Interviewer: The target is a LytR/AlgR family DNA-binding response regulator from Bacteroidota.

Target sequence: MEIKCIIVDDEALAREGLKNYIGTFDCLSLVATCNNVASARKTLEATPVDLMFLDINMPKVSGLHLLETLSDPPMTVLVTAYPDYALDGFRLNVLDYLLKPLSLQRFTQSVLKAQDYFGLRQQPAAVANPPVKDYIFVKHKQVYEKVMLADILFVESMQNYVLIQTIHTKIIAYLTFKNVEQQLPADSFLRIHKSYIVNLHQVNKLDSNMVQAGGHTLPVSRSQRELLMQVVNRRLLSK

Starting minibinder: GKVSEKIIKMIEKIASVYEGGYPKYLYMGDLEHAKGNKEMAISYYKQSIENTDNPYEIEYVKKILENVEKQ

This is the structural model for those sequences.
């Protein structure tokens, strides 16, 4: 099973280095190299890609702009000459980062991480009406973490992955927001925003614009206001 | 993955760009690891960490060192 990958980098030496390292892994298949954002977008629209090695600092248009504007981005490993950028804001939204010139050992770690998450993304979608559960397992790094559903405050969509906020901790998982929504009990979890699913059992306060859960304030999208208020009205104490 | 002589020579070329400091020791570590010299690689990665005050560089190399030590 091969992971289809692309390189997006305007520097020929960087593309050559990545190409050589990719060639050492039987699990990777390089399907394109792109020297700018425009050609990368065309390739991503035309060809299935599982993994993207993306240079942050390209002329004219930043690689991060490409990532932010894709509707369904592949697993992304950022490539940069500047370590400060790699750590400041995008680590949580991407699979990994690599410094130029590339370390083979660090590249190998990124490939192993990609293999792990590629296996998760190949799993069949959950059943449309998932069975009633009191806990789930979430693959996080190299371990399966048990999560009590009652402990979940909310789930946030973050480009390539989801953040599951519990009363104890944050869990980051390379899962689609849609698949997580389908696997959570619909009588307890409600999508209130394009980026948020809230646990109704953890809600303290709400109005048509926001929901408060466990000290967090979450926005309610306009399209979800009526559904949220219907849920509230079914449980409203009336005269 | 398999490390070819081509890849070893590429790492040697990268290492030769640097006269010393954090990047030199990082790539010498990669070079020795690619040659199969794990203990020498570990020593170079530790020297790489010692030759920078930049916390991002330290964290980057520490992650490599931890993984190699587990091999």
């Amino acid at each position: 099973m091969e992971i289809k990958c692309i390189i997006v980098d305007d520097e020929a030496l960087a593309r050559e280095g990545l190409k050589n390292y990719i060639g050492t892994f039987d699990c990777l298949s390089l399907v394109a190299t792109c020297n700018n954002v425009a050609s990368a977008r065309k390739t991503l629209e035309a060809t299935p890609v599982d993994l993207m090695f993306l240079d942050i600092n390209m002329p004219k248009v930043s690689g991060l702009h490409l990532l932010e504007t894709l509707s369904d981005p592949p697993m992304t490993v950022l490539v940069t000459a500047y370590p400060d950028y790699a750590l400041d804001g995008f680590r949580l939204n991407v699979l990994d980062y690599l410094l130029k010139p590339l370390s083979l050992q660090r590249f190998t770690q990124s490939v192993l991480k990609a293999q792990d998450y590629f296996g998760l993304r190949q799993q069949p979608a959950a059943v449309a009406n998932p069975p009633v559960k009191d806990y789930i397992f979430v693959k996080h790094k190299q371990v399966y973490e048990k999560v009590m559903l009652a402990d979940i405050l909310f789930v946030e969509s973050m480009q390539n992955y989801v953040l599951i906020q519990t009363i104890h901790t944050k869990i980051i998982a390379y899962l689609t927001f849609k698949n997580v929504e389908q696997q959570l009990p619909a009588d307890s979890f409600l999508r209130i925003h394009k980026s948020y699913i809230v646990n109704l059992h953890q809600v303290n306060k709400l109005d048509s614009n926001m929901v408060q859960a466990g000290g967090h304030t979450l926005p309610v999208s306009r399209s979800q206001r009526e559904l949220l208020m219907q849920v509230v009205n079914r449980r409203l104490l009336s005269k | 993955g398999k490390v070819s002589e081509k890849i070893i020579k590429m790492i040697e070329k990268i290492a030769s760009v640097y006269e010393g400091g954090y990047p030199k020791y990082l790539y010498m570590g990669d070079l020795e690891h690619a040659k199969g010299n794990k203990e020498m690689a570990i020593s170079y990665y530790k020297q790489s960490i010692e030759n920078t005050d930049n916390p991002y560089e330290i964290e980057y190399v520490k992650k490599i060192l931890e993984n190699v030590e587990k091999q």

Designer: Every structure here is modeled, so each effect on binding is a prediction rather than a measurement.

Interviewer: Would Asn54 to Arg with Tyr60 to Phe make the binder better?

Designer: Probably not; it looks far worse, with no reliable bound arrangement. In the starting binder, loop residue Asn54 only grazes target Pro83. Tyr60, on helix 4, lies against target Tyr97, Leu98, Leu99 and Arg106 and hydrogen-bonds to the Leu99 backbone. Phe lacks the hydroxyl for that bond, which may matter, but either replacement could be responsible.

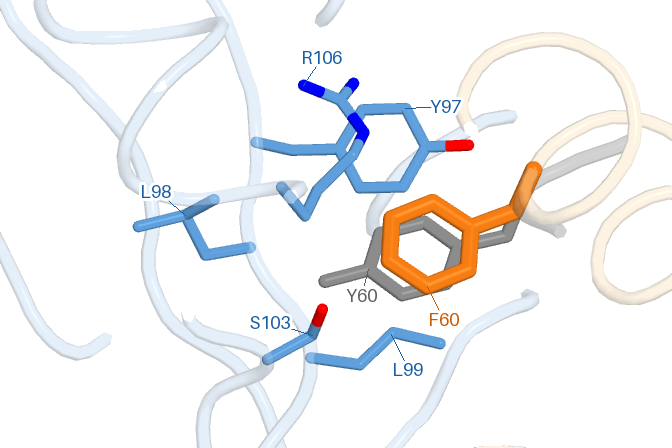
Tyr60 to Phe overlaid on the earlier pose, with the old side chain gray, the new one orange, and target residues including Tyr97, Leu99 and Arg106 blue. Throughout, dashed lines are the polar contacts of just the one model drawn; only those that persist from model to model count as bonds in the text.

Interviewer: Tell me whether Ile7 to Val with Met10 to Trp affects how the binder binds the target.

Designer: It seems to: predicted binding improves. Both sit on helix 1. Val7 keeps target Asn20 and Tyr21 but gives up Thr24. Where Met10 meets target Asn20 and Tyr21, Trp10 spreads across Leu13, Glu16, Gly17 and Tyr21. Its broad ring plausibly suits the space over glycine, which has no side chain. Both replacements enter the parent sequence, the best design so far.

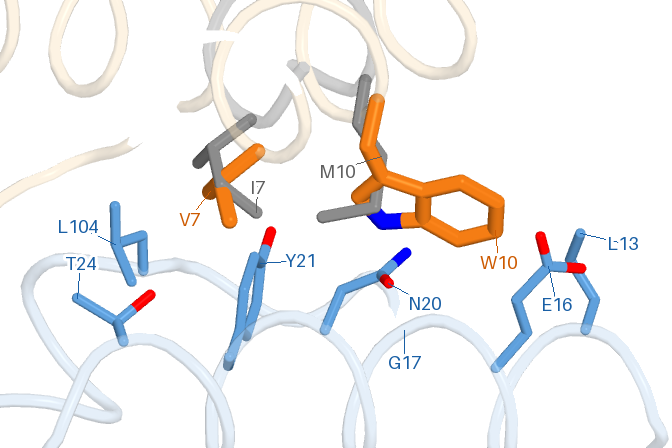
Met10 to Trp and Ile7 to Val beside target Leu13, Glu16, Gly17, Asn20 and Tyr21.

Interviewer: Would the Tyr56 to Ile variant bind better or worse than the parent sequence?

Designer: Neither; it is predicted to be about the same. On helix 4, Tyr56 touches target Pro83 and hydrogen-bonds to Asp88 and the backbones of Asp84 and Tyr85. Ile keeps only Pro83. Binder Glu57 also gains Pro83, while binder Glu59 loses a salt bridge to target Arg91. Those polar links may add little, since water competes for them. Tyr56 stays.

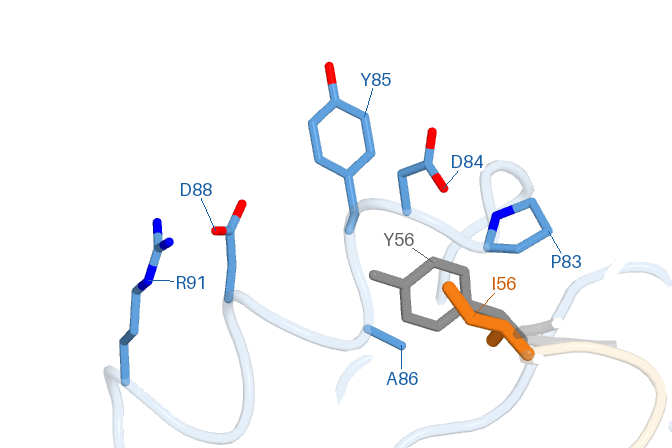
Tyr56 to Ile near target Pro83, Asp84, Tyr85 and Asp88.

Interviewer: Weaker or stronger: the binder with Glu57 to Ile and Gln71 to Glu?

Designer: Stronger, by prediction, and both carry forward. Glu57 on helix 4 hardly reaches target Leu99, whereas Ile57 rests on target Pro83, a natural nonpolar partner. The binder's last residue skims target Gln105 as either Gln or Glu. That hints at Ile57 as the contributor, though neither replacement is isolated. The gain comes despite binder Tyr56 losing its hydrogen bonds to target Asp84 and Asp88.

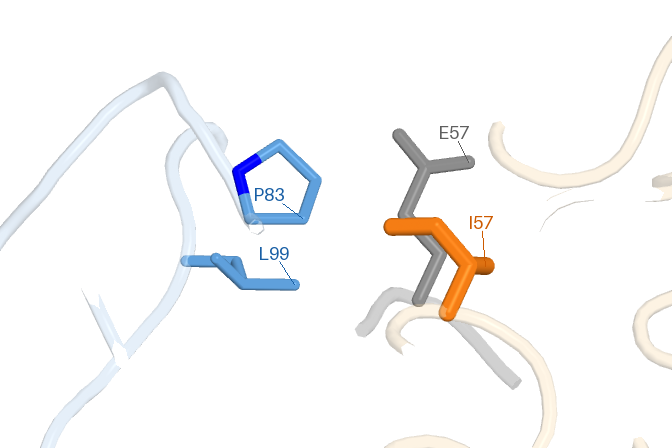
Glu57 to Ile with target Pro83 and Leu99.

Interviewer: Would Tyr60 to Ile make the binder better?

Designer: Probably not; it looks much worse. Ile retains target Arg106 but loses the strand of Tyr97, Leu98 and Leu99, including the backbone hydrogen bond. Binder Asn67 also leaves target Gln109. Reaching that strand apparently takes tyrosine's long ring, and perhaps its hydroxyl.

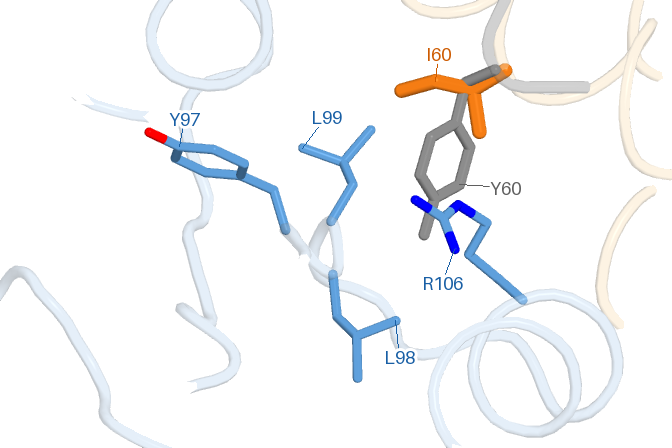
Tyr60 to Ile facing target Tyr97, Leu98, Leu99 and Arg106.

Interviewer: Tell me whether Trp10 to Asn with Ile64 to Tyr affects binding.

Designer: It seems to: predicted binding weakens sharply, and no dependable complex emerges. Small, polar Asn is unlikely to cover the target helix as Trp does. Tyr may crowd the spot where Ile64, on binder helix 4, meets target Gln105 and Arg106. This round cannot separate the two effects.

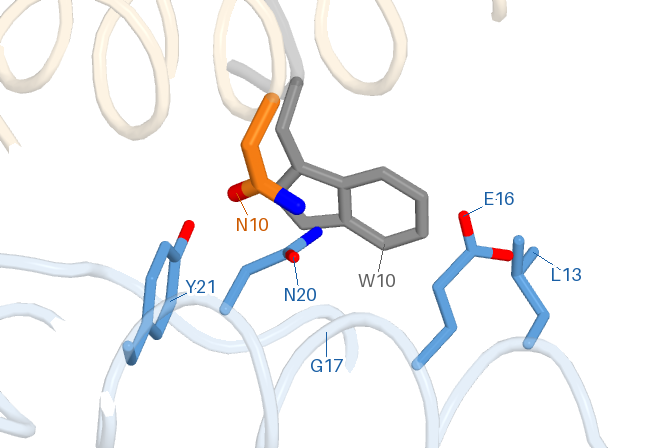
Trp10 to Asn overlaid on the earlier pose, by target Leu13, Gly17 and Tyr21.

Interviewer: Would Trp10 to Met with Ile64 to Val bind better or worse than the parent sequence?

Designer: Worse, in the prediction. Met reaches target Gly17, Asn20 and Tyr21 but misses Leu13 and Glu16. Val64 still meets target Gln105 and Arg106, while binder Tyr56 slips off target Pro83. Reduced coverage at position 10 is a plausible cause, though the smaller Val may contribute.

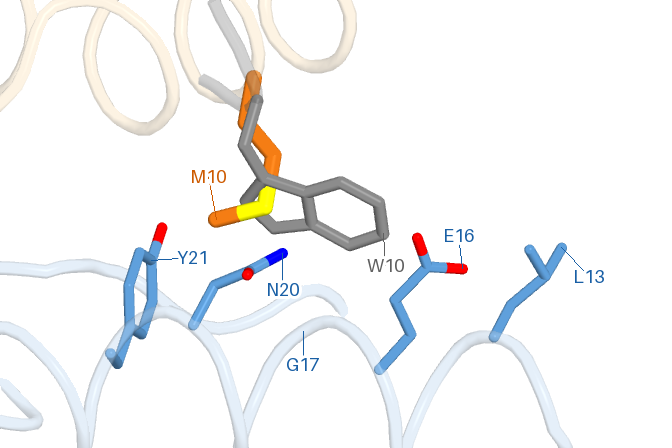
Trp10 to Met against target Leu13, Glu16, Gly17, Asn20 and Tyr21.

Interviewer: Weaker or stronger: the binder with Trp10 to Met and His33 to Lys?

Designer: Weaker, as modeled. Met again misses target Leu13 and Glu16. On helix 2, Lys33 touches target Gln105 without histidine's hydrogen bond, and binder Tyr18 and Leu26 lose target Pro101 and Ser103, respectively. Two setbacks sharing Met10 suggest that Trp matters, although neither isolates it.

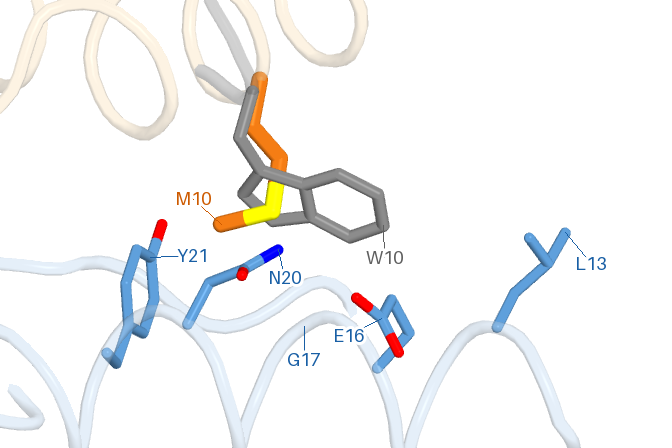
Trp10 to Met alongside target Leu13, Glu16 and Tyr21.

Interviewer: Would Val7 to Phe with Tyr27 to Glu improve the binder?

Designer: Probably not; it looks far worse, and its placement becomes uncertain. Val7 sits against target Tyr21, where Phe might be too bulky. Tyr27, on helix 2, covers target Pro101 and Leu102 and hydrogen-bonds to their backbones, so Glu would bring a charge to a largely nonpolar loop. Either could do the damage.

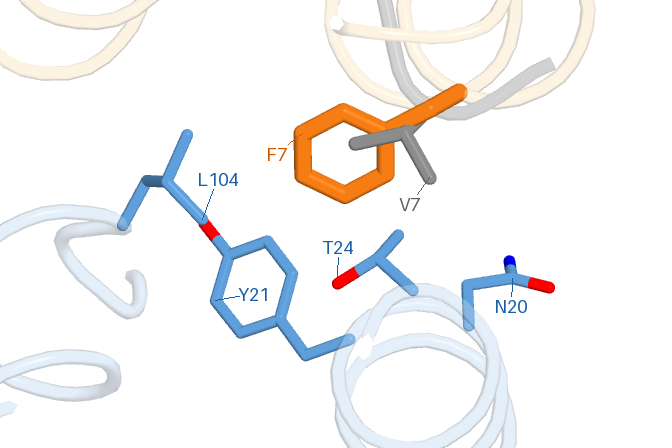
Val7 to Phe near target Asn20, Tyr21, Thr24 and Leu104.

Interviewer: Tell me whether Val7 to Tyr with Ile14 to Met affects binding.

Designer: It seems to: computed binding falls steeply, with no convincing bound structure. Ile14, on helix 1, only brushes target Pro101. A second setback with an aromatic at binder position 7 suggests limited room beside target Tyr21, but Met14 cannot be cleared.

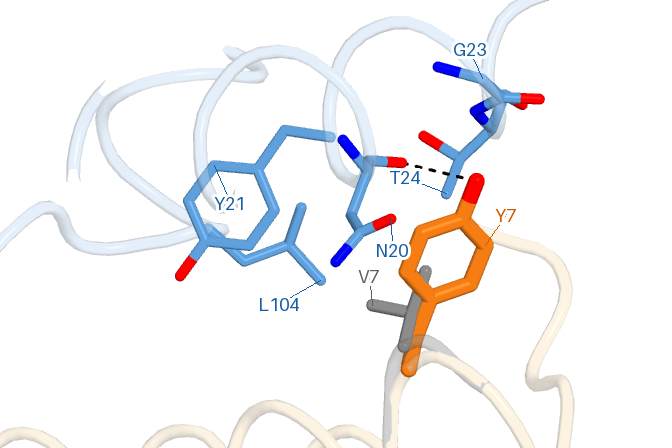
Val7 to Tyr beside target Asn20, Tyr21, Thr24 and Leu104.

Interviewer: Would Trp10 to Met with Tyr60 to Thr bind better or worse than the parent sequence?

Designer: Far worse, by prediction. Met10 holds only target Asn20 and Tyr21, and Thr60 only target Arg106. Binder Tyr56 picks up target Leu99, but binder Tyr18, Leu26 and Ile57 all lose contacts. Thr has a hydroxyl, yet like Ile it seems too short to reach the target strand.

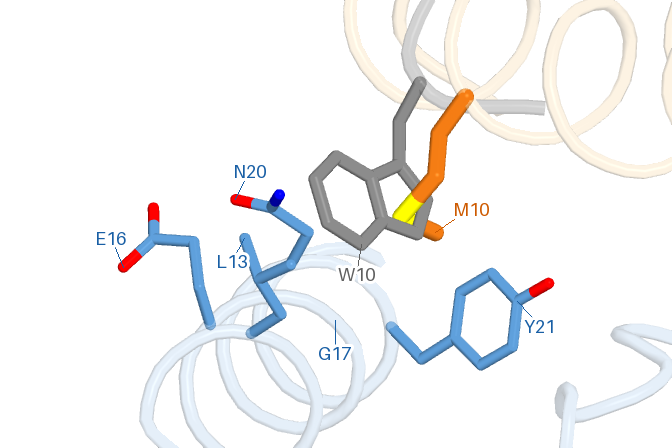
Trp10 to Met with target Leu13, Gly17, Asn20 and Tyr21.

Interviewer: Weaker or stronger: Tyr56 to Ile, now that the binder carries Ile57?

Designer: Neither; predicted binding is about level. Tyr56 here touches target Pro83 and Leu87, and Ile keeps just Pro83. The ring again appears dispensable, but with no gain the parent sequence keeps Tyr.

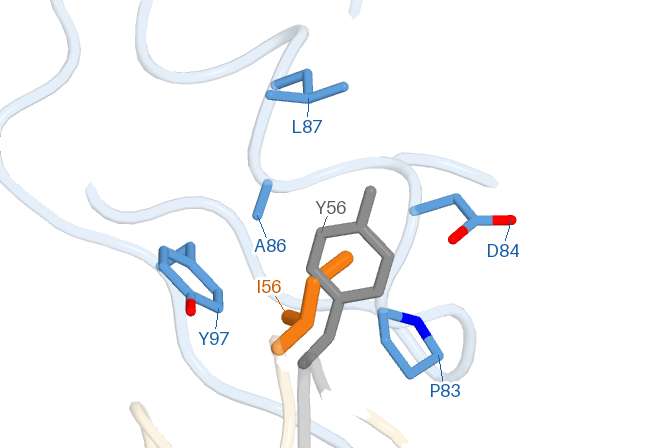
Tyr56 to Ile near target Pro83, Asp84 and Leu87.

Interviewer: Would Val7 to Asp with Tyr18 to Gln make the binder better?

Designer: Probably not; it looks far worse, with no trustworthy placement. Asp would put a charge against target Tyr21, and Gln removes the binder loop's ring from target Pro101. Both trade nonpolar surface for polar groups, so either may be at fault.

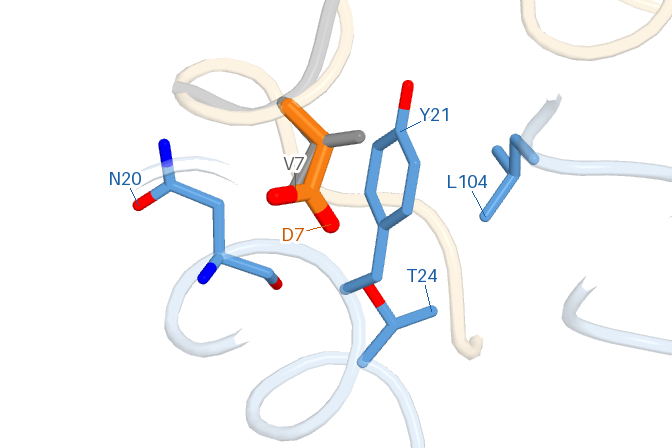
Val7 to Asp overlaid on the earlier pose, near target Asn20, Tyr21 and Leu104.

Interviewer: Tell me whether Ile64 to Leu affects binding.

Designer: It seems to: predicted binding weakens greatly. Leu keeps target Gln105 and Arg106 and even adds a backbone hydrogen bond to Gln105, while binder Val7 and Tyr56 gain contacts. However, binder His33 loses its hold on target Gln105, and binder Leu26 leaves target Ser103. Moving the side chain's branch point may disturb how neighboring helix 2 sits.

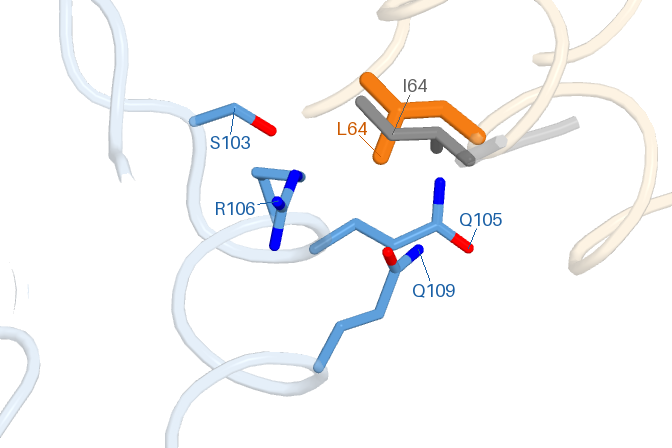
Ile64 to Leu beside target Ser103, Gln105, Arg106 and Gln109.

Interviewer: Would Asp30 to Ala with Tyr45 to Phe bind better or worse than the parent sequence?

Designer: Far worse is the prediction, with no settled complex. Asp30, on helix 2, nestles against target Ser103, Leu104 and Gln105, hydrogen-bonding to Ser103 and the Leu104 backbone. Asp suits the exposed backbone amides at the start of a helix, and Ala cannot make those bonds. Tyr45, on helix 3, scarcely meets target Gln105, so Ala30 is the likelier cause, though unproven.

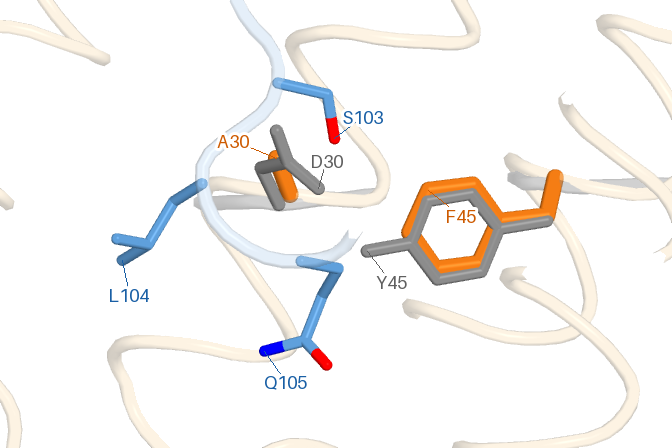
Asp30 to Ala and Tyr45 to Phe overlaid on the earlier pose, with target Ser103, Leu104 and Gln105.

Interviewer: Weaker or stronger: the binder with Tyr27 to Leu?

Designer: Much stronger, as modeled, and Leu27 joins the parent sequence. It gives up the backbone hydrogen bonds to target Pro101 and Leu102 but still rests on Pro101. Binder Pro23 now reaches that proline too, and binder Ile11 gains target Tyr21. A smaller side chain that remains nonpolar may let both helices settle more snugly.

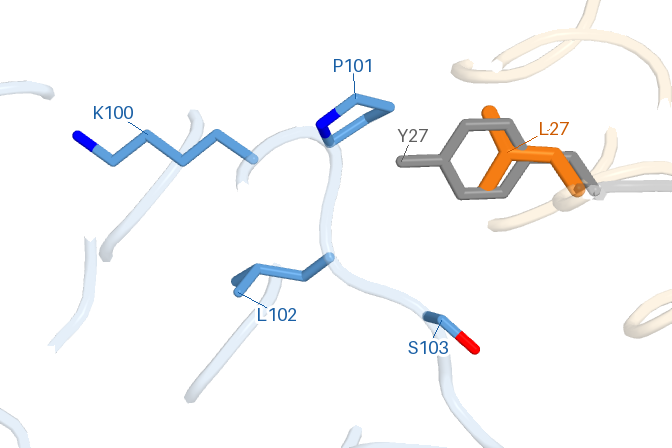
Tyr27 to Leu by target Lys100, Pro101, Leu102 and Ser103.

Interviewer: Would Asn54 to Asp make the binder better?

Designer: Probably not; it looks unchanged. Either loop residue only grazes target Pro83, so the added charge probably has little to act on. Asn54 stays.

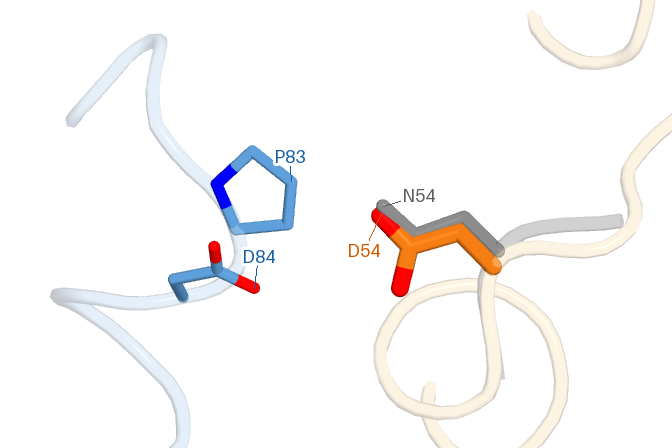
Asn54 to Asp near target Pro83 and Asp84.

Interviewer: Tell me whether Asp30 to Tyr affects binding.

Designer: It seems to: predicted binding weakens drastically, with no reliable bound structure. A bulky ring presumably cannot fit where Asp bonds to target Ser103 and Leu104. This lone replacement, together with the Ala round, argues for a short hydrogen-bond acceptor here.

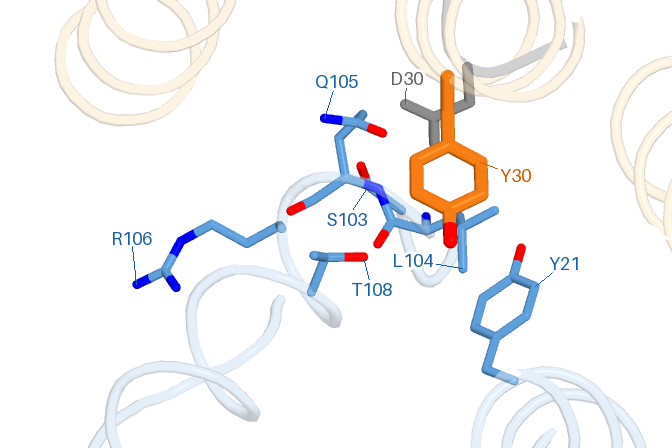
Asp30 to Tyr overlaid on the earlier pose, beside target Ser103, Leu104 and Gln105.

Interviewer: Which design comes out best overall?

Designer: The one carrying Ile7 to Val, Met10 to Trp, Tyr27 to Leu, Glu57 to Ile and Gln71 to Glu. It is predicted to bind far better than the start, with a confidently modeled interface.

Final sequence: GKVSEKVIKWIEKIASVYEGGYPKYLLMGDLEHAKGNKEMAISYYKQSIENTDNPYIIEYVKKILENVEKE

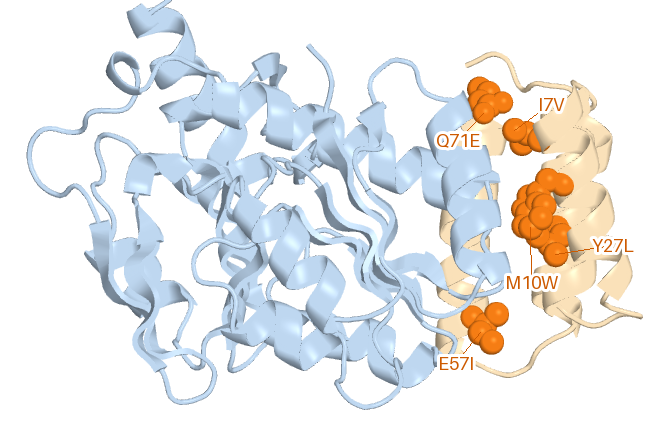
The final complex, with the target pale blue, the binder pale orange and side chains that differ from the start as orange spheres.

Interviewer: What does this target want from a binder?

Designer: On binder helix 1, the predictions favor a broad Trp10 over target Leu13, Glu16, Gly17 and Tyr21, beside a compact, nonpolar residue at position 7. On helix 2, they favor Leu27 against target Pro101, Asp30 bonding to target Ser103 and Leu104, and probably His33 on target Gln105. On helix 4, they favor Tyr60 reaching the target strand around Leu99, Ile64 against target Gln105 and Arg106, and possibly Ile57 on target Pro83. Binder positions 54 and 56 tolerate Asp and Ile, respectively.

They disfavor shortening Tyr60, replacing Asp30, and even exchanging Ile64 for Leu. Aromatic or charged residues at position 7, and a charge at 27, also look risky, though that evidence comes only from paired replacements.